# Nanobody substitutions against a single-stranded DNA-binding protein

The target is a single-stranded DNA-binding protein from Gammaproteobacteria. The site of interest combines a sheet of strands, a neighbouring helix and nearby loops.

Target sequence: MSRGMNEVRIVGNVGNDPEIKTLDGGQKLVNFSVATSDSWLDKETNERKEVTEWHRITLFGKSAEIAEKYVKKGTLVLIEGQLKTRKYNDNGTERYALGISVPPQGFQILSGGRKAEQSEPPQQS

Starting nanobody: QVQLVESGGGVVQTGDSLMLSCTVSGHTSSIVWNGWFRQTPRKQREFVAAIGSRHDITIYGNSVKGRFTVSRDNAKNMVYLRMNSLKPEDTAVYFCAVRLTRFYLVEDPEQYNYWGQGTQVTVSS

All structures and binding outcomes here are computed predictions, not measurements. Numbering is sequential along each chain, with no antibody scheme applied. Each round modifies the reference, the best design so far, which is initially the starting nanobody.

## Round 1: R54K/Y104L/V106I/D108S

Q: What happens with R54K in CDR2 and Y104L/V106I/D108S in CDR3?

A: Predicted binding is weaker. Neither this variant nor the starting nanobody has a reliable placement on the target, so contacts cannot explain the drop. The reference stays.

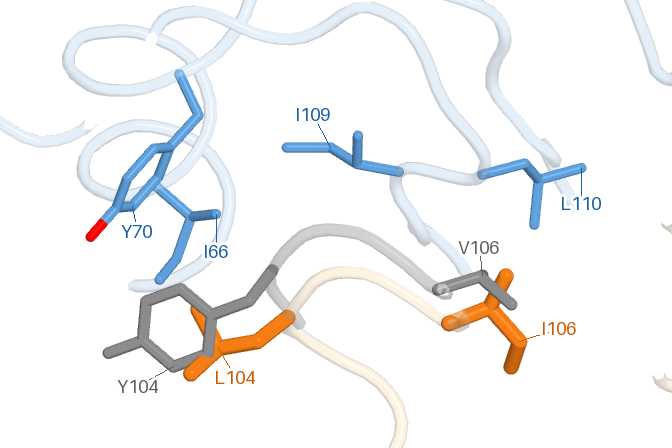
Y104L and V106I with target I66, Y70, I109 and L110, showing old side chains in gray, new ones in orange and target residues in blue. Throughout, dashed lines are the polar contacts of just the one model drawn; the text follows the consensus of the predictions, so the two can differ.

## Round 2: R54D/I57W/F103L/Y104F

Q: How does R54D/I57W in CDR2 fare alongside F103L/Y104F in CDR3?

A: This variant is expected to be a weaker binder and is set aside. It reverses a charge and reshapes several bulky side chains, but its placement is again uncertain, and no single substitution can be blamed.

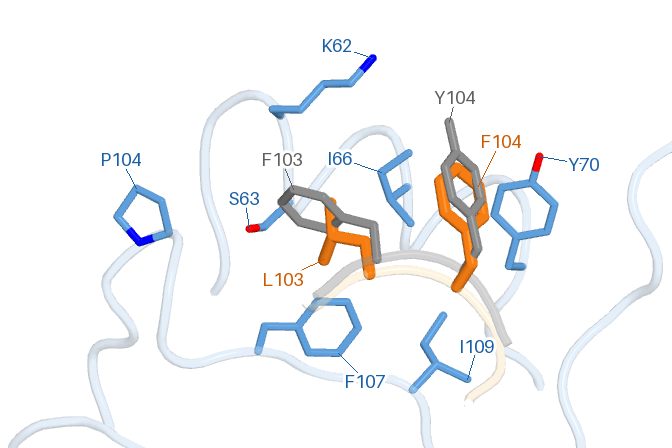
Y104F and F103L with target K62, I66, Y70 and F107.

## Round 3: R54K

Q: What does R54K do alone?

A: Predicted affinity is higher, and this becomes the reference. The nanobody now adopts a defined position on the target. Lysine keeps the positive charge with a smaller tip, but binder K54 has no consistent target contact, so the reason is unclear. The accompanying substitutions in round 1 evidently outweigh its benefit.

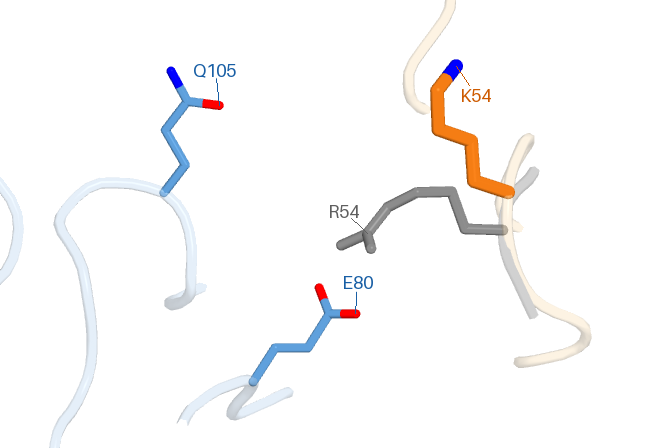
R54K with target E80 and Q105.

## Round 4: F103M/Y104R/E107D/D108Y

Q: How does CDR3 respond to F103M/Y104R/E107D/D108Y?

A: Predicted binding is much weaker, so the reference stands. In the reference, binder F103 rests against target K62, S63, I66 and F107, and binder Y104 against target I66, Y70 and A116. Binder E107 hydrogen-bonds to target S111, while binder D108 touches target K115.

The variant has no dependable placement. Losing the aromatic rings beside the target's helix is a plausible cause, but so is shortening or removing the acidic side chains.

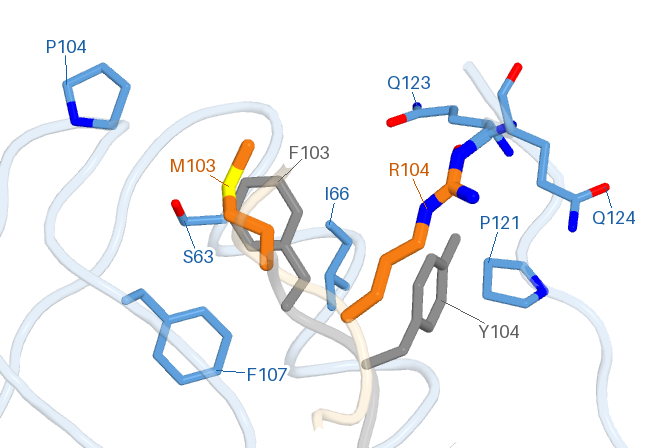
Y104R and F103M with target S63, I66, P104 and F107.

## Round 5: F103L

Q: What follows from F103L alone in CDR3?

A: Predicted affinity is lower, and the binder keeps F103. Leucine still touches target I66 but loses K62, S63 and F107, along with the hydrogen bonds from this position's backbone to target Q108 and I109. Binder Y104 and V106 also lose contact with target Q108, although binder R102 gains it. The broader ring probably fills the space and positions the loop better than leucine.

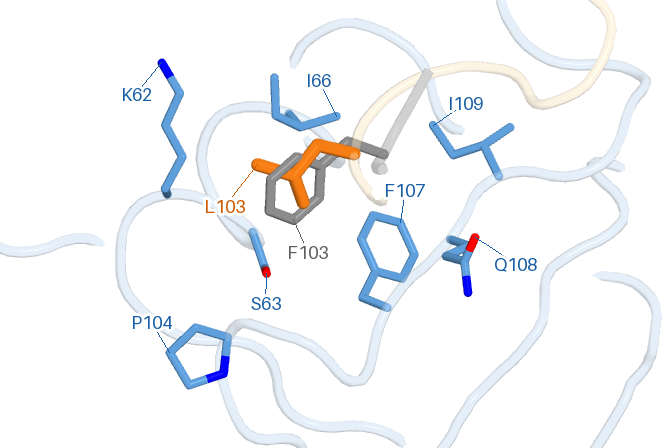
F103L with target K62, S63, I66 and F107.

## Round 6: V106Y

Q: What is the effect of V106Y in CDR3?

A: The result is expected to be a far weaker binder and is dropped. Binder V106 nestles against target Q108 and L110, while its backbone hydrogen-bonds to that of target I109. With tyrosine, the complex is no longer well defined. Valine is compact and suits strand geometry, whereas a large ring may crowd this backbone pairing.

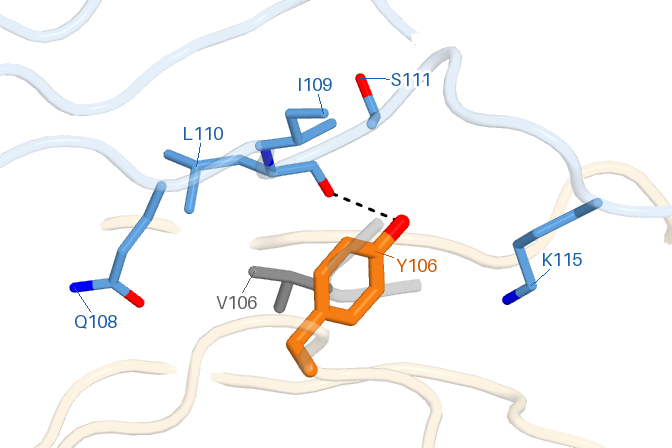
V106Y with target Q108, I109 and L110.

## Round 7: V106F

Q: And V106F, the same ring without a hydroxyl?

A: Predicted binding is again much weaker, and valine stays. The snug fit against target Q108 and L110 gives way to an uncertain placement. Since both aromatic residues behave alike, bulk is a likelier cause than tyrosine's polarity.

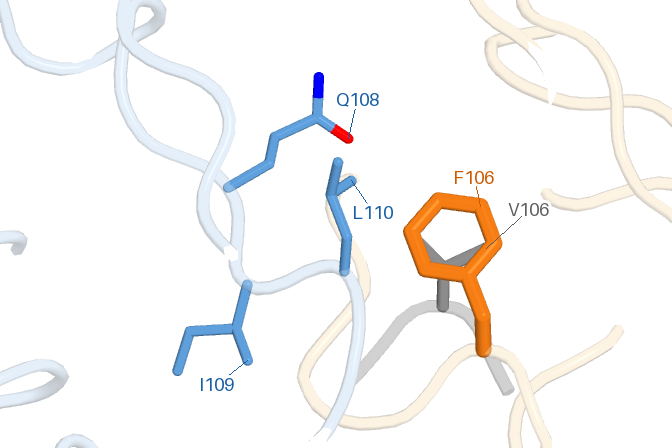
V106F with target Q108, I109 and L110.

## Round 8: R99K

Q: What does R99K do near the start of CDR3?

A: Predicted affinity is far lower, so arginine is retained. Binder R99 only grazes target Q108, yet the lysine variant cannot be placed reliably. So light a contact does not explain the loss. Arginine may instead support the loop's own shape.

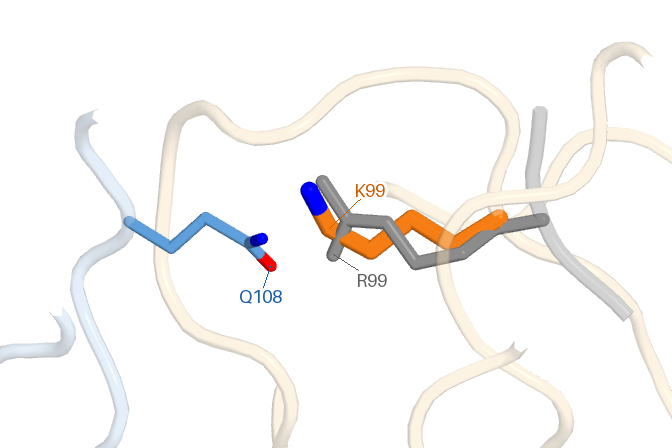
R99K with target Q108.

## Round 9: Q111R

Q: How does Q111R, late in CDR3, compare with the reference?

A: Predicted binding is stronger, and the substitution is carried forward. Binder Q111 brushes target A116, whereas R111 brushes target Y70, and binder Y104 loses its contact with target A116. Arginine can interact favorably with an aromatic ring, but these marginal contacts leave the gain largely unexplained.

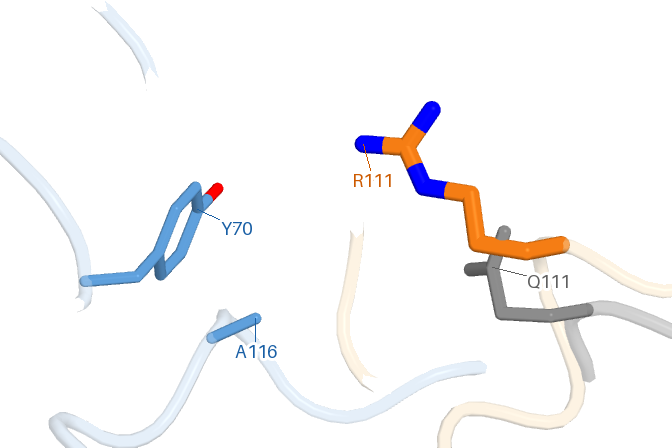
Q111R with target Y70 and A116.

## Round 10: H55E/F103D/V106I/E107T

Q: What comes of H55E in CDR2 with F103D/V106I/E107T in CDR3?

A: This is expected to be a much weaker binder, leaving the reference unchanged. No reliable placement remains. Binder H55 lies lightly against target R9 and E80, and E80 could repel a glutamate. F103D puts a charge where a ring meets target I66, P104 and F107. V106I adds bulk beside target L110, and E107T removes the carboxylate that bonds to target S111. Any of these could contribute.

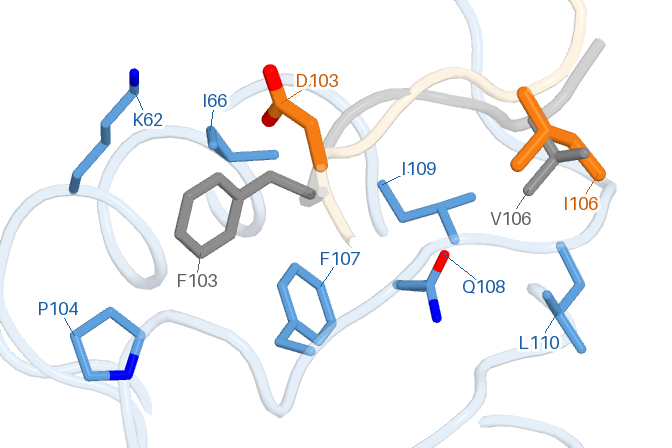
F103D and V106I with target I66, F107, I109 and L110.

## Round 11: L105A

Q: What happens when L105A shortens a CDR3 side chain?

A: Predicted affinity is higher, making this the new reference. Binder L105 presses against target I109 and S111, while alanine only skims I109, L110 and G112. Its neighbours gain, however: binder V106 forms a backbone hydrogen bond with target L110, and binder E107 bonds to the backbone of target G112. The smaller side chain probably lets the loop settle against the strand.

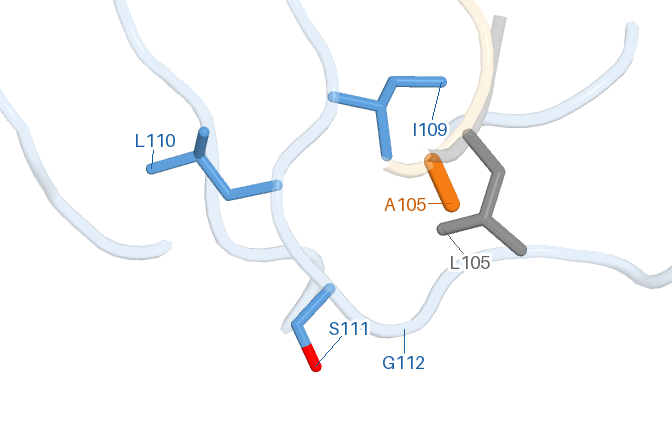
L105A with target I109, L110, S111 and G112.

## Round 12: W33S/G52T/H55Y/D56S

Q: How does W33S in CDR1 fare with G52T/H55Y/D56S in CDR2?

A: The combination is expected to be a stronger binder and becomes the reference. Binder H55 rests on target L78, whereas Y55 also lies against target R9 and E80 and hydrogen-bonds to both. Tyrosine suits such a patch, offering a ring for the leucine and a hydroxyl for the charged residues.

W33S gives up contacts with target Q108 and L110, which binder T52 now touches lightly. Position 56 has no consistent contact either way, though removing its negative charge may help near target E80.

Elsewhere, binder K54 gains a salt bridge to target E80, binder I57 replaces I59 against target L110, and binder R102 bonds to the backbone of target F107. Binder F103 loses target S63 and its backbone bond to Q108. With so much rearrangement, the credit belongs to the set.

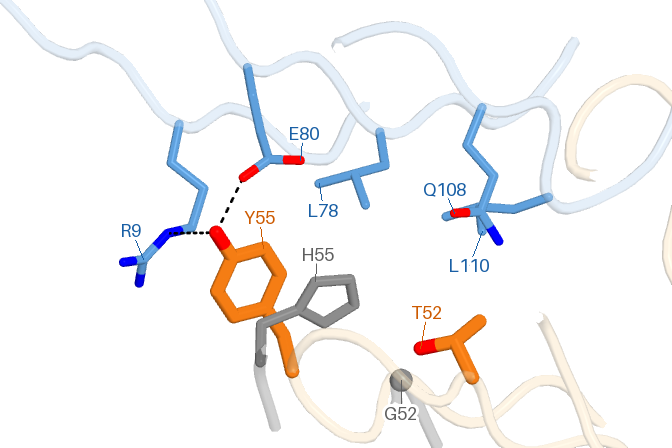
H55Y and G52T with target R9, L78, E80, Q108 and L110.

## Round 13: T101N

Q: What is the effect of T101N in CDR3?

A: Predicted binding is essentially unchanged, and the reference keeps threonine. Neither residue consistently touches the target, which may be why exchanging these small polar side chains matters little.

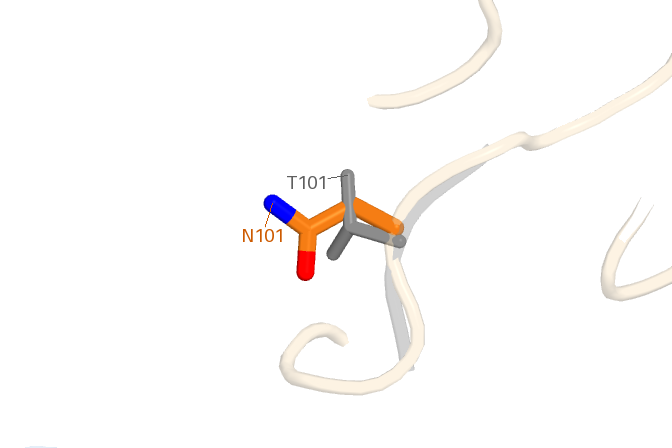
T101N, with no target residue near enough to be drawn.

## Round 14: Y55L/R102S/Y104Q/V106A

Q: What results from Y55L in CDR2 with R102S/Y104Q/V106A in CDR3?

A: Predicted affinity is much lower, and the set is discarded. Binder L55 touches only target R9, without tyrosine's hydrogen bonds. Binder S102 keeps its bonds to the backbone of target F107 and I109 but loses P104 and Q105. Binder Q104 merely brushes target Y70 and I109, where tyrosine rests firmly on Y70. Binder A106 keeps its backbone bond to target L110 but loses the side-chain packing.

New contacts from binder V32 and I59, to target Q108 and L110 respectively, do not compensate. Backbone pairing seems insufficient without well-fitting side chains, though their individual shares are unknown.

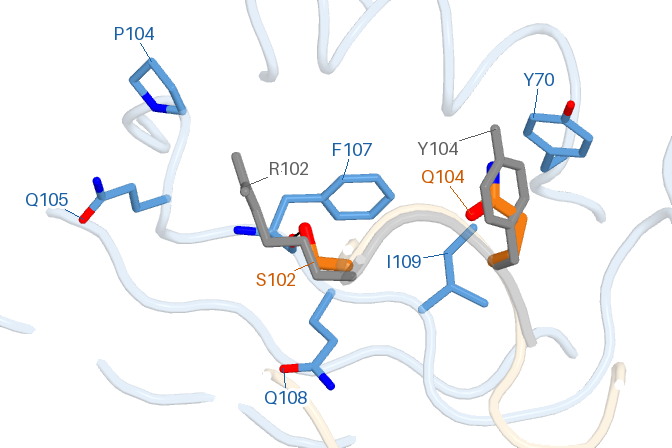
R102S and Y104Q with target Y70, P104, Q105 and F107.

## Round 15: A105L

Q: What does A105L, restoring the original leucine, do in this background?

A: Predicted binding is weaker, so alanine stays. Both residues rest against target S111, and contacts alone do not explain the difference. The result agrees with round 11, suggesting that leucine's extra bulk is a burden here.

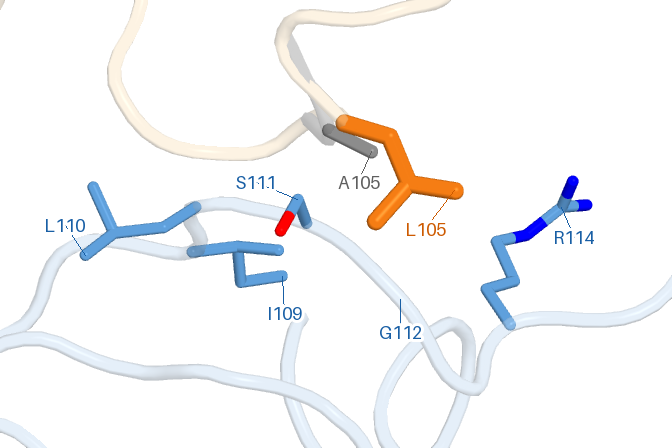
A105L with target I109, L110, S111 and G112.

## What this target wants from a binder

The best design is the round 12 reference, carrying W33S/G52T/R54K/H55Y/D56S/L105A/Q111R. Its modelled interface is well defined, and it is expected to be a far stronger binder than the starting nanobody.

Final nanobody: QVQLVESGGGVVQTGDSLMLSCTVSGHTSSIVSNGWFRQTPRKQREFVAAITSKYSITIYGNSVKGRFTVSRDNAKNMVYLRMNSLKPEDTAVYFCAVRLTRFYAVEDPERYNYWGQGTQVTVSS

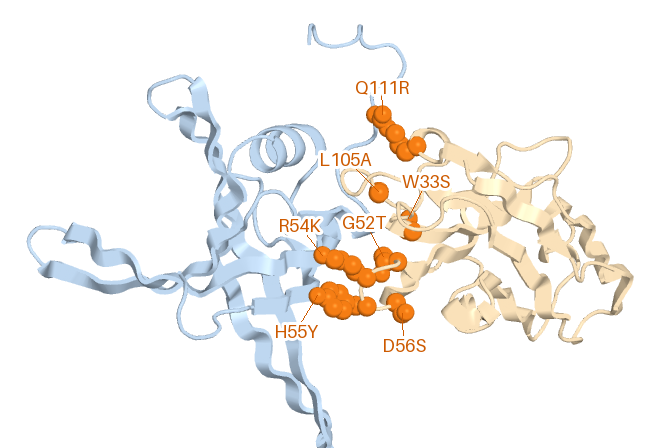
The final complex, with the target in pale blue, the nanobody in pale orange and side chains that differ from the start as orange spheres.

The predictions favor a CDR3 that runs along the target's strand, with binder R102 and V106 pairing backbone to backbone with target I109 and L110. Between them, aromatic F103 meets target K62 and I66, and Y104 meets target Y70. Position 105 does better with small alanine, and 106 with compact valine. Binder E107 supplies hydrogen bonds to target S111 and G112.

In CDR2, the favored arrangement has positive K54 beside target E80, Y55 spanning target R9, L78 and E80, and hydrophobic I57 on target V11, L78 and L110. The evidence for Y55, like that for R102, Y104 and E107, comes from contacts and combined substitutions.

The predictions also favor arginine at binder positions 99 and 111, despite little direct contact. They advise against lysine at 99, leucine at 103 or 105, and aromatic rings at 106.